# Shaping a minibinder against a Nitrospinaceae ACT protein

The target is a putative amino acid-binding ACT protein from Nitrospinaceae.

Target sequence: MENWFMLSMVGKDRPGIVARLSASLCRAGCNLGESSMAALSDNFTIMMMVHWEGTQEELTGVVQPIGDNLGLTFNIHPVPGKLEHNRQPDIRVSIYAEDRKGIVEDVTTALADAGLNILHLDSNFDEEPGSPKPTFYLHIEGTLSKGIEPVEKALDALCEEKRMNIQLIPVSPGIK

Starting minibinder: SAGSLDLSNERAFRIFERYRAKFKNPKHAEIALRLARESESFDELADAIEKETAGMPSYDRNLVSLAAIELLQEKLAQ

This is the structural model for those sequences.
């Protein structure tokens, strides 16, 4: 078993929170891997892959005072198997639509049925000057299990039946 | 002090390139690299990050933080 753990932390966002959190974890003997983070309103959350040469109980004891000091609550659980640093998406999908109920459900259901395994999903709102409605942006990256054609058909149907503007981009390995 | 962060090192290069792809502003990636190169401890780096990123949006500050810390981690392992 590789000694990798998923650490998720939540609390009030404030300047320097990630730098202080990360420095404290590294000082305590953690090696940090990939992370995913968000700040929504005045809330902050981060999921971090942490390599720790010890037990989950020992890691909890290390993280608890760090969380207490920074005002963050946390969960830790082991990540079985090898850490997949090079899991690269096969495609990216960008969806732009007027904000409405059910966008995320419509998109993710259609893509899952088409065999897309979602690796990342980000959403945000963009307000244009002079527009009374915000634009909803949904960015999805994932890997294909049934080839690209079912996904293309699903996206075409979303465009036609749900009035969404969609851009599909096949992804080359490496840095964009 | 002893180590210098050199992107010719394959591990350091992969770390930098992973984060560079995530930055909207490539100047911020260069800040992360510079701060990691100039710092000799995690406490020093955290202080430097707070100072250098004070004017950035929260997401960008946090991304600089993650990148710089992971780069320093690799620098110190060398």
């Amino acid at each position: 078993m590789e000694n990798w753990f998923m650490l998720s932390m939540v609390g009030k966002d404030r300047p320097g929170i990630v730098a202080r959190l990360s420095a404290s974890l590294c000082r305590a003997g953690c090696n940090l891997g990939e992370s995913s983070m968000a700040a929504l309103s005045d809330n902050f959350t981060i999921m971090m892959m942490v390599h720790w040469e010890g037990t989950q109980e020992e890691l909890t004891g290390v993280v608890q005072p760090i969380g207490d000091n920074l005002g963050l609550t946390f969960n830790i659980h082991p990540v079985p198997g090898k850490l997949e640093h090079n899991r690269q998406p096969d495609i990216r999908v960008s969806i732009y639509a007027e904000d409405r109920k059910g966008i995320v459900e419509d998109v993710t259901t259609a893509l899952a049925d088409a065999g897309l395994n979602i690796l990342h999903l980000d959403s945000n709102f963009d307000e244009e000057p002079g527009s009374p409605k915000p634009t909803f942006y949904l960015h999805i990256e994932g890997t294909l299990s049934k080839g690209i054609e079912p996904v293309e058909k699903a996206l075409d149907a979303l465009c036609e039946e749900k009035r969404m503007n969609i851009q599909l981009i096949p992804v080359s390995p490496g840095i964009k | 002090s002893a180590g210098s962060l050199d992107l010719s090192n394959e591990r350091a290069f992969r770390i930098f390139e992973r984060y560079r792809a995530k930055f909207k502003n490539p100047k911020h990636a260069e800040i992360a690299l510079r701060l990691a190169r100039e710092s000799e401890s995690f406490d020093e780096l955290a202080d430097a990050i707070e100072k250098e990123t004070a004017g950035m949006p929260s997401y960008d500050r946090n991304l600089v933080s993650l990148a710089a810390i992971e780069l320093l981690q690799e620098k110190l392992a060398q």

All structures and binding changes described here are computed predictions, not measurements.

## Helices 4 and 1

The first candidate carries Glu70Gln, in binder helix 4, and is predicted to be a stronger binder than the starting design. The glutamate only grazes target Leu32 and Gly33, whereas glutamine rests against Leu32 and hydrogen bonds to the Gly33 backbone. An amide can donate a hydrogen bond where a carboxylate cannot, which may outweigh the loss of a salt bridge between binder Arg18 and target Glu34. Gln70 is carried forward.

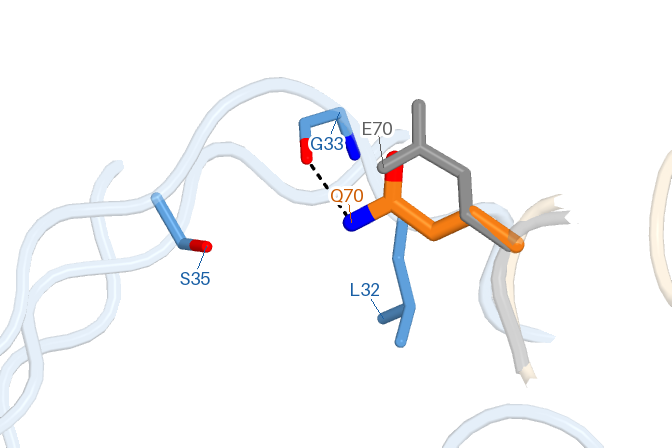
Glu70Gln is shown with the old side chain in gray, the new one in orange, and target Leu32, Gly33 and Ser35 in blue. Here and below, any dashes link polar atoms that lie close in one sampled model; the text follows the consensus of the predictions, so the two can differ.

With Glu10Tyr, in helix 1, the modelled hold on the target loosens relative to the best design so far. Glutamate brushes target Ile175, while tyrosine finds no lasting partner, and a backbone hydrogen bond between binder Lys22 and target Tyr137 disappears. The cost may be indirect, since the local contacts explain little. Glu10 stays.

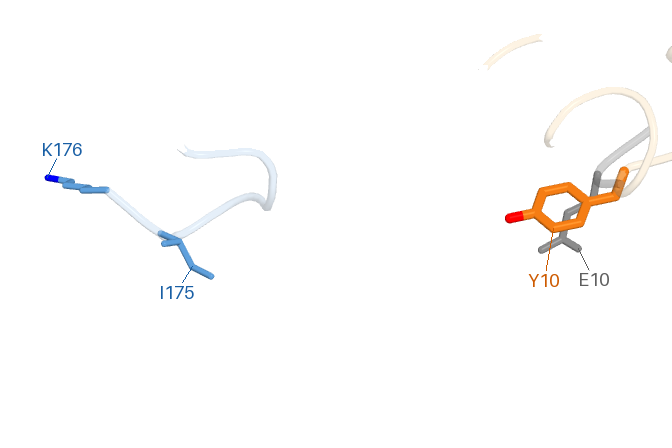
Glu10Tyr is shown with target Ile175 and Lys176.

For Ile69Pro, in helix 4, predicted binding is up. Proline keeps the isoleucine's contacts with target Ser22 and Ala23 and adds Cys26. Proline usually strains a helix, but here its compact ring may let the binder settle differently against the target's helix.

The wider interface changes too. Binder Phe42 reaches target Arg27, and hydrogen bonds involving backbone atoms link binder Arg18 to target Leu32 and binder Ser65 to target Ser22. Meanwhile, binder Ser58 lets go of target Asp13, and binder Tyr59 and Leu63 leave target Met37. Pro69 is kept.

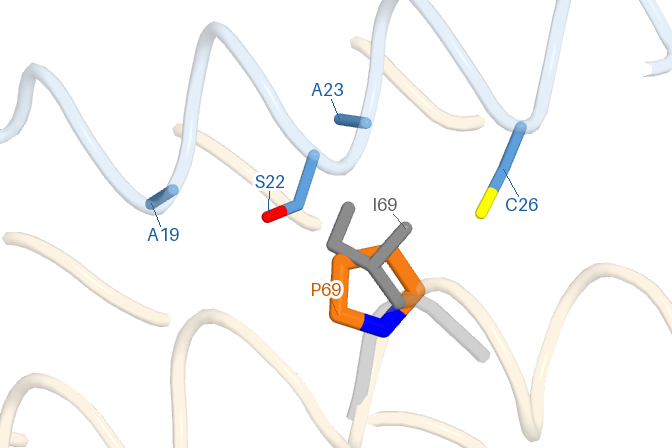
Ile69Pro is shown with target Ala19, Ser22, Ala23 and Cys26.

## Where helix 3 meets the target

The next candidate pairs Phe42Leu with Ala46Tyr and is predicted to be a far worse binder. Beforehand, binder Phe42 lies across target Ala23, Cys26 and Arg27, and binder Ala46 touches target Arg20. Afterward, the binder cannot be placed reliably, so its contacts are unknown. Removing a broad aromatic surface could hurt, as could forcing a large ring into an alanine's space, but the effects cannot be separated. Both mutations are dropped.

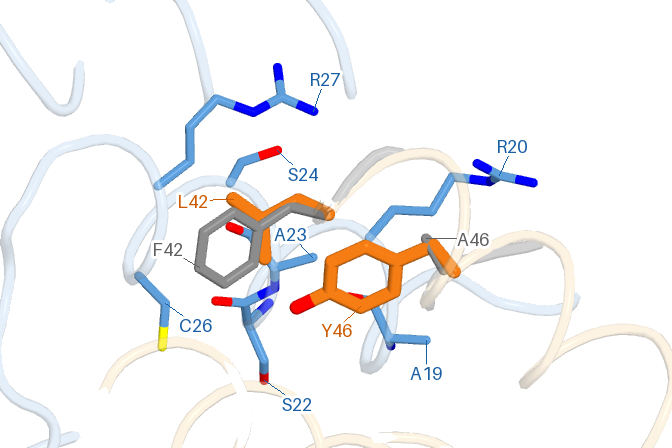
Phe42Leu and Ala46Tyr are overlaid on the earlier pose, near target Ala19, Arg20, Ala23, Cys26 and Arg27.

Ala46Val is expected to leave the binder gripping the target more tightly. Like alanine, valine sits against target Arg20, and elsewhere binder Lys22 gains a salt bridge to target Glu34. A modest increase in nonpolar bulk plausibly improves the fit against the hydrocarbon part of the arginine. Val46 joins the design.

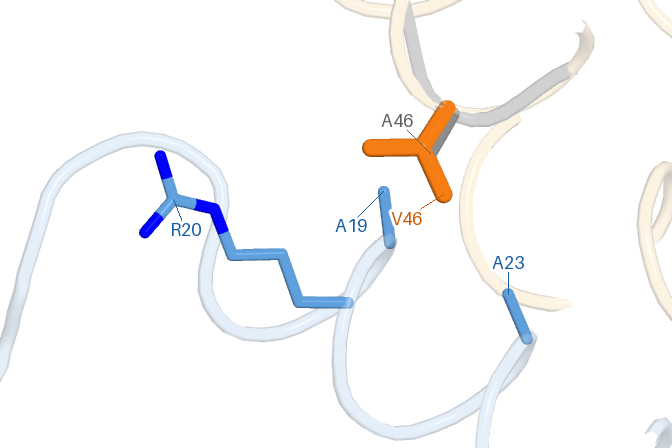
Ala46Val is shown with target Ala19, Arg20 and Ala23.

## The ends of helix 4 and the neighboring helices

Ser58Gln, in helix 4, comes out about equivalent to the best design so far in predicted binding. Serine hydrogen bonds to the backbone of target Phe125. Glutamine instead lies against target Asp126 and shares a backbone hydrogen bond with it. This looks like an even trade of polar contacts, and Ser58 remains.

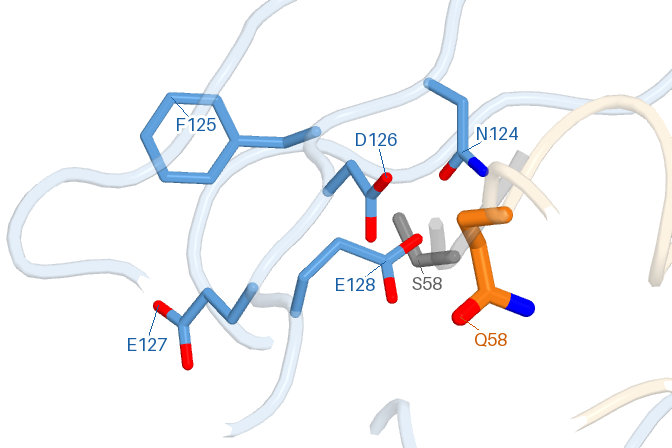
Ser58Gln is shown with the target stretch from Asn124 to Glu128.

A candidate combining Tyr19Trp in helix 1 with Gln73Arg in helix 4 is predicted to be a far weaker binder. Either ring at position 19 only skims target Gly33. Binder Gln73 nestles against target Cys26 and hydrogen bonds to the backbones of Cys26 and Cys30. Arginine keeps the bond to Cys26 and touches target Gly29, but loses the bond to Cys30.

The binder also moves, separating its Arg18 from target Gly33 and its Lys24 from target Tyr96 and Asp126. Glutamine's shorter amide may suit this stretch of backbone better, although the bulkier tryptophan could also be responsible. Neither mutation is kept.

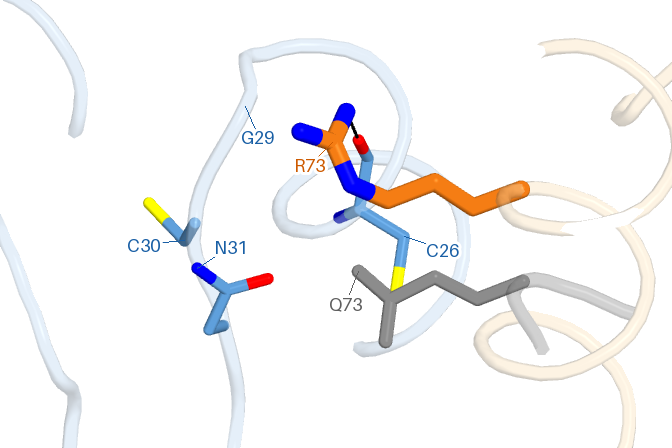
Gln73Arg is shown with target Cys26, Gly29, Cys30 and Asn31.

With Glu50Asp in helix 3 and Tyr59Lys in helix 4, the computed hold on the target tightens. Glu50 has no consistent partner, but the shorter aspartate forms a salt bridge with target Arg20. Lysine gives up the tyrosine's contacts with target Tyr137 and His139, and as the binder repositions, its Lys24 parts from target Tyr96 and Asp126. The new charge pair is a tempting explanation, but neither mutation is tested alone. Both are carried forward.

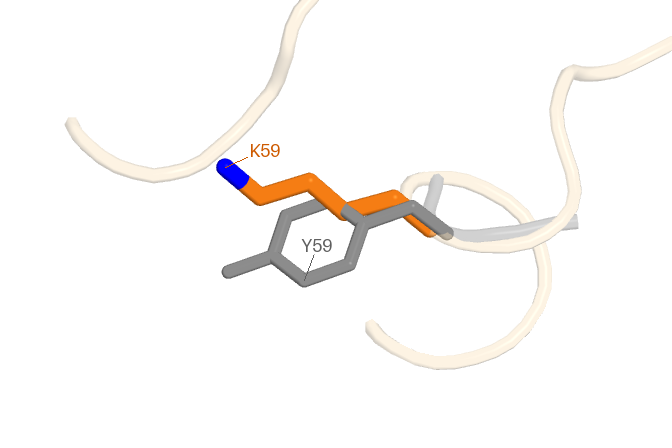
Tyr59Lys is shown with no target residue close enough to draw.

## Along helix 1

For Glu17Asp, predicted binding is essentially flat. Glutamate makes no stable contact, while aspartate pairs with target Arg92 in a shifted pose. An exposed salt bridge may barely repay the cost of displacing water from its charges. Glu17 stays.

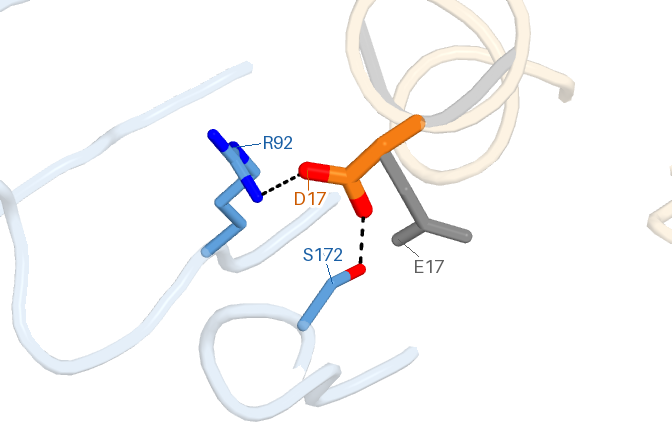
Glu17Asp is shown with target Arg92 and Ser172.

Ser4Gly, in a binder loop, together with Ala21Leu in helix 1, is modelled as a roughly neutral change. Position 4 has no regular target partner in either form. Leucine reaches target Ile169, which alanine does not, and the binder shifts. The added hydrophobic contact brings no evident net benefit in this pairing, so both mutations are left behind.

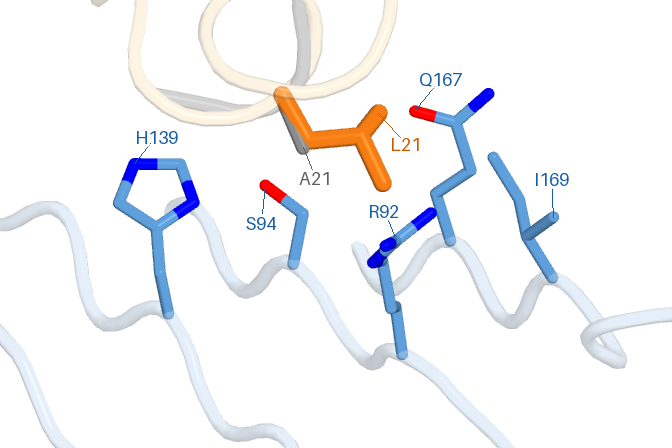
Ala21Leu is shown with target Arg92, Ser94, His139, Gln167 and Ile169.

Arg14Glu is expected to leave the binder attached about as tightly as before. Neither side chain engages the target consistently, which may be why reversing the charge is tolerated. The pose changes and binder Arg18 loses its salt bridge to target Glu34, a link that comes and goes between models. Arg14 is retained.

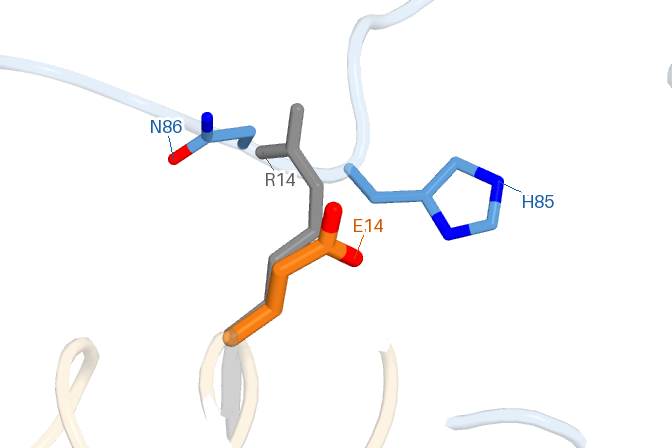
Arg14Glu is shown with target His85 and Asn86.

## The middle of helix 4

Against the best design so far, Ser65Arg comes out far worse in predicted binding. Arginine preserves the serine's contacts with target Val18 and Ala19, as well as the backbone hydrogen bond with target Ser22. However, the binder shifts, bringing its Val46 against target Ala19 and breaking the salt bridge between its Asp50 and target Arg20. A long, charged side chain probably cannot fit this close approach without displacing its neighbors. Ser65 stays.

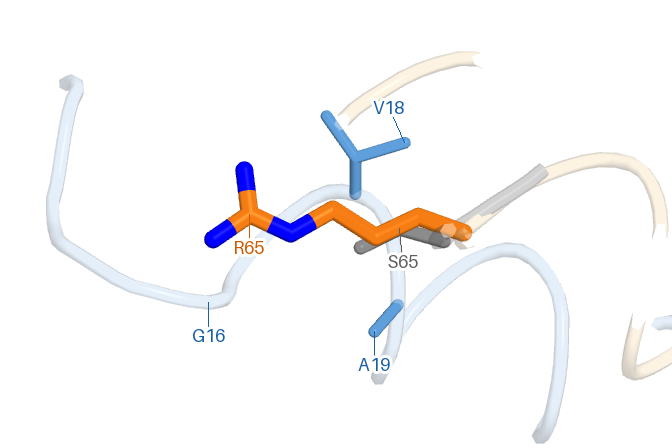
Ser65Arg is shown with target Gly16, Val18 and Ala19.

As a variant of the best design so far, Leu66Ile is predicted to be a weaker binder. Both isomers touch target Val18 and Met37, but isoleucine branches closer to the backbone, which may change how the helix seats. In the altered pose, binder Arg18 and Lys22 lose their salt bridges to target Glu34. New contacts from binder Ala21 to target His139 and from binder Lys24 to target Asn124 apparently do not compensate. Leu66 is kept.

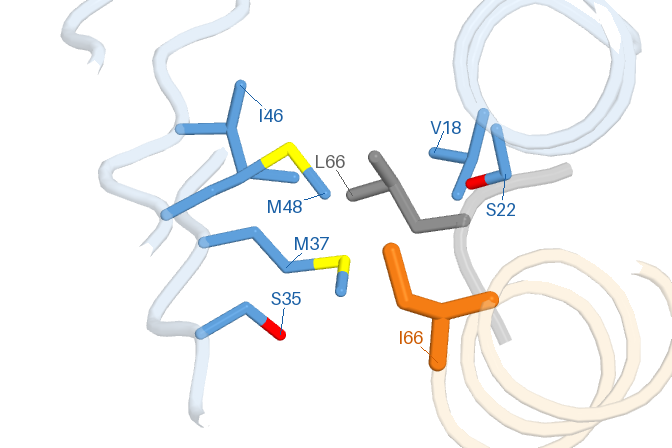
Leu66Ile is shown with target Val18, Ser22, Ser35, Met37, Ile46 and Met48.

## The early turns of helix 1

With Phe13Met, the modelled hold on the target is about unchanged. Neither residue has a persistent target contact, so swapping a ring for a flexible chain seems to matter little, even though the salt bridge from binder Arg18 to target Glu34 drops out. Phe13 remains.

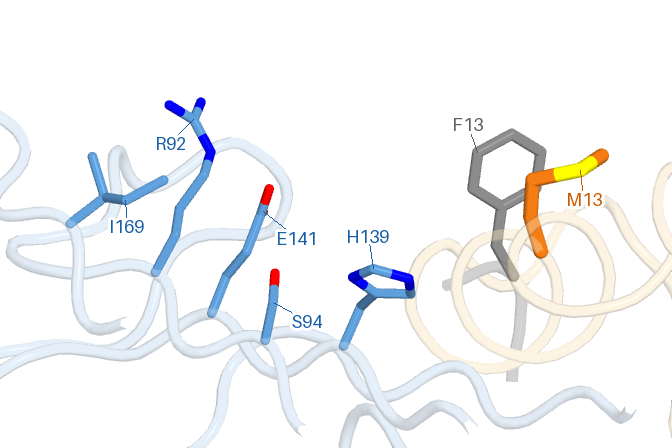
Phe13Met is shown with target Arg92, Ser94, His139, Glu141 and Ile169.

For Glu10Arg combined with Arg11Lys, predicted binding is roughly level. The pose moves, but neither position holds on to the target before or after. The extra positive charge appears to be tolerated without helping, and neither mutation is adopted.

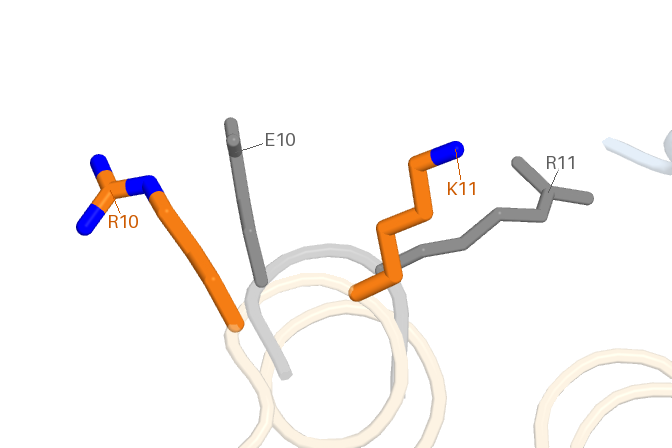
Glu10Arg and Arg11Lys are shown with no target residue near enough to draw.

## The interface as a whole

The best design overall carries Ala46Val, Glu50Asp, Tyr59Lys, Ile69Pro and Glu70Gln. It is predicted to bind far better than the starting design, and its interface is modelled with confidence.

Final sequence: SAGSLDLSNERAFRIFERYRAKFKNPKHAEIALRLARESESFDELVDAIDKETAGMPSKDRNLVSLAAPQLLQEKLAQ

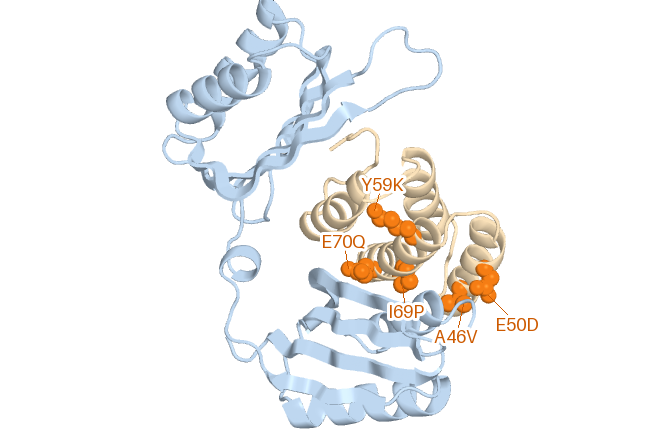
The final complex is shown with the target in pale blue, the binder in pale orange, and the side chains that differ from the start as orange spheres.

The predictions favor a binder whose helix 4 fits closely against the target's helix. That means a small residue such as serine at 65 beside target Val18 and Ala19, leucine at 66 against target Val18 and Met37, and a compact proline at 69 over target Ser22, Ala23 and Cys26. Neutral amides suit the next turn: binder Gln70 ends up against target Cys26 and Leu32, while binder Gln73 hydrogen bonds to the target backbone at Cys26 and Cys30.

On helix 3, the favored design sets nonpolar side chains beside acidic ones. Binder Phe42, Val46 and Ile49 cover the target helix from Arg27 to Ala19, and binder Asp43 and Asp50 pair with target Arg27 and Arg20, respectively, though Asp50 is supported only in combination with Lys59. On helix 1, the basic Arg18 and Lys22 meet target Glu34, but the Arg18 salt bridge can go at little predicted cost.

The predictions argue against arginine at binder position 65, isoleucine at 66 and tyrosine at 10, and against pairing Phe42Leu with Ala46Tyr or Tyr19Trp with Gln73Arg. Extra contacts at the rim bring little computed gain. What the models favor is side chains sized to fit the central patch, with complementary charges alongside.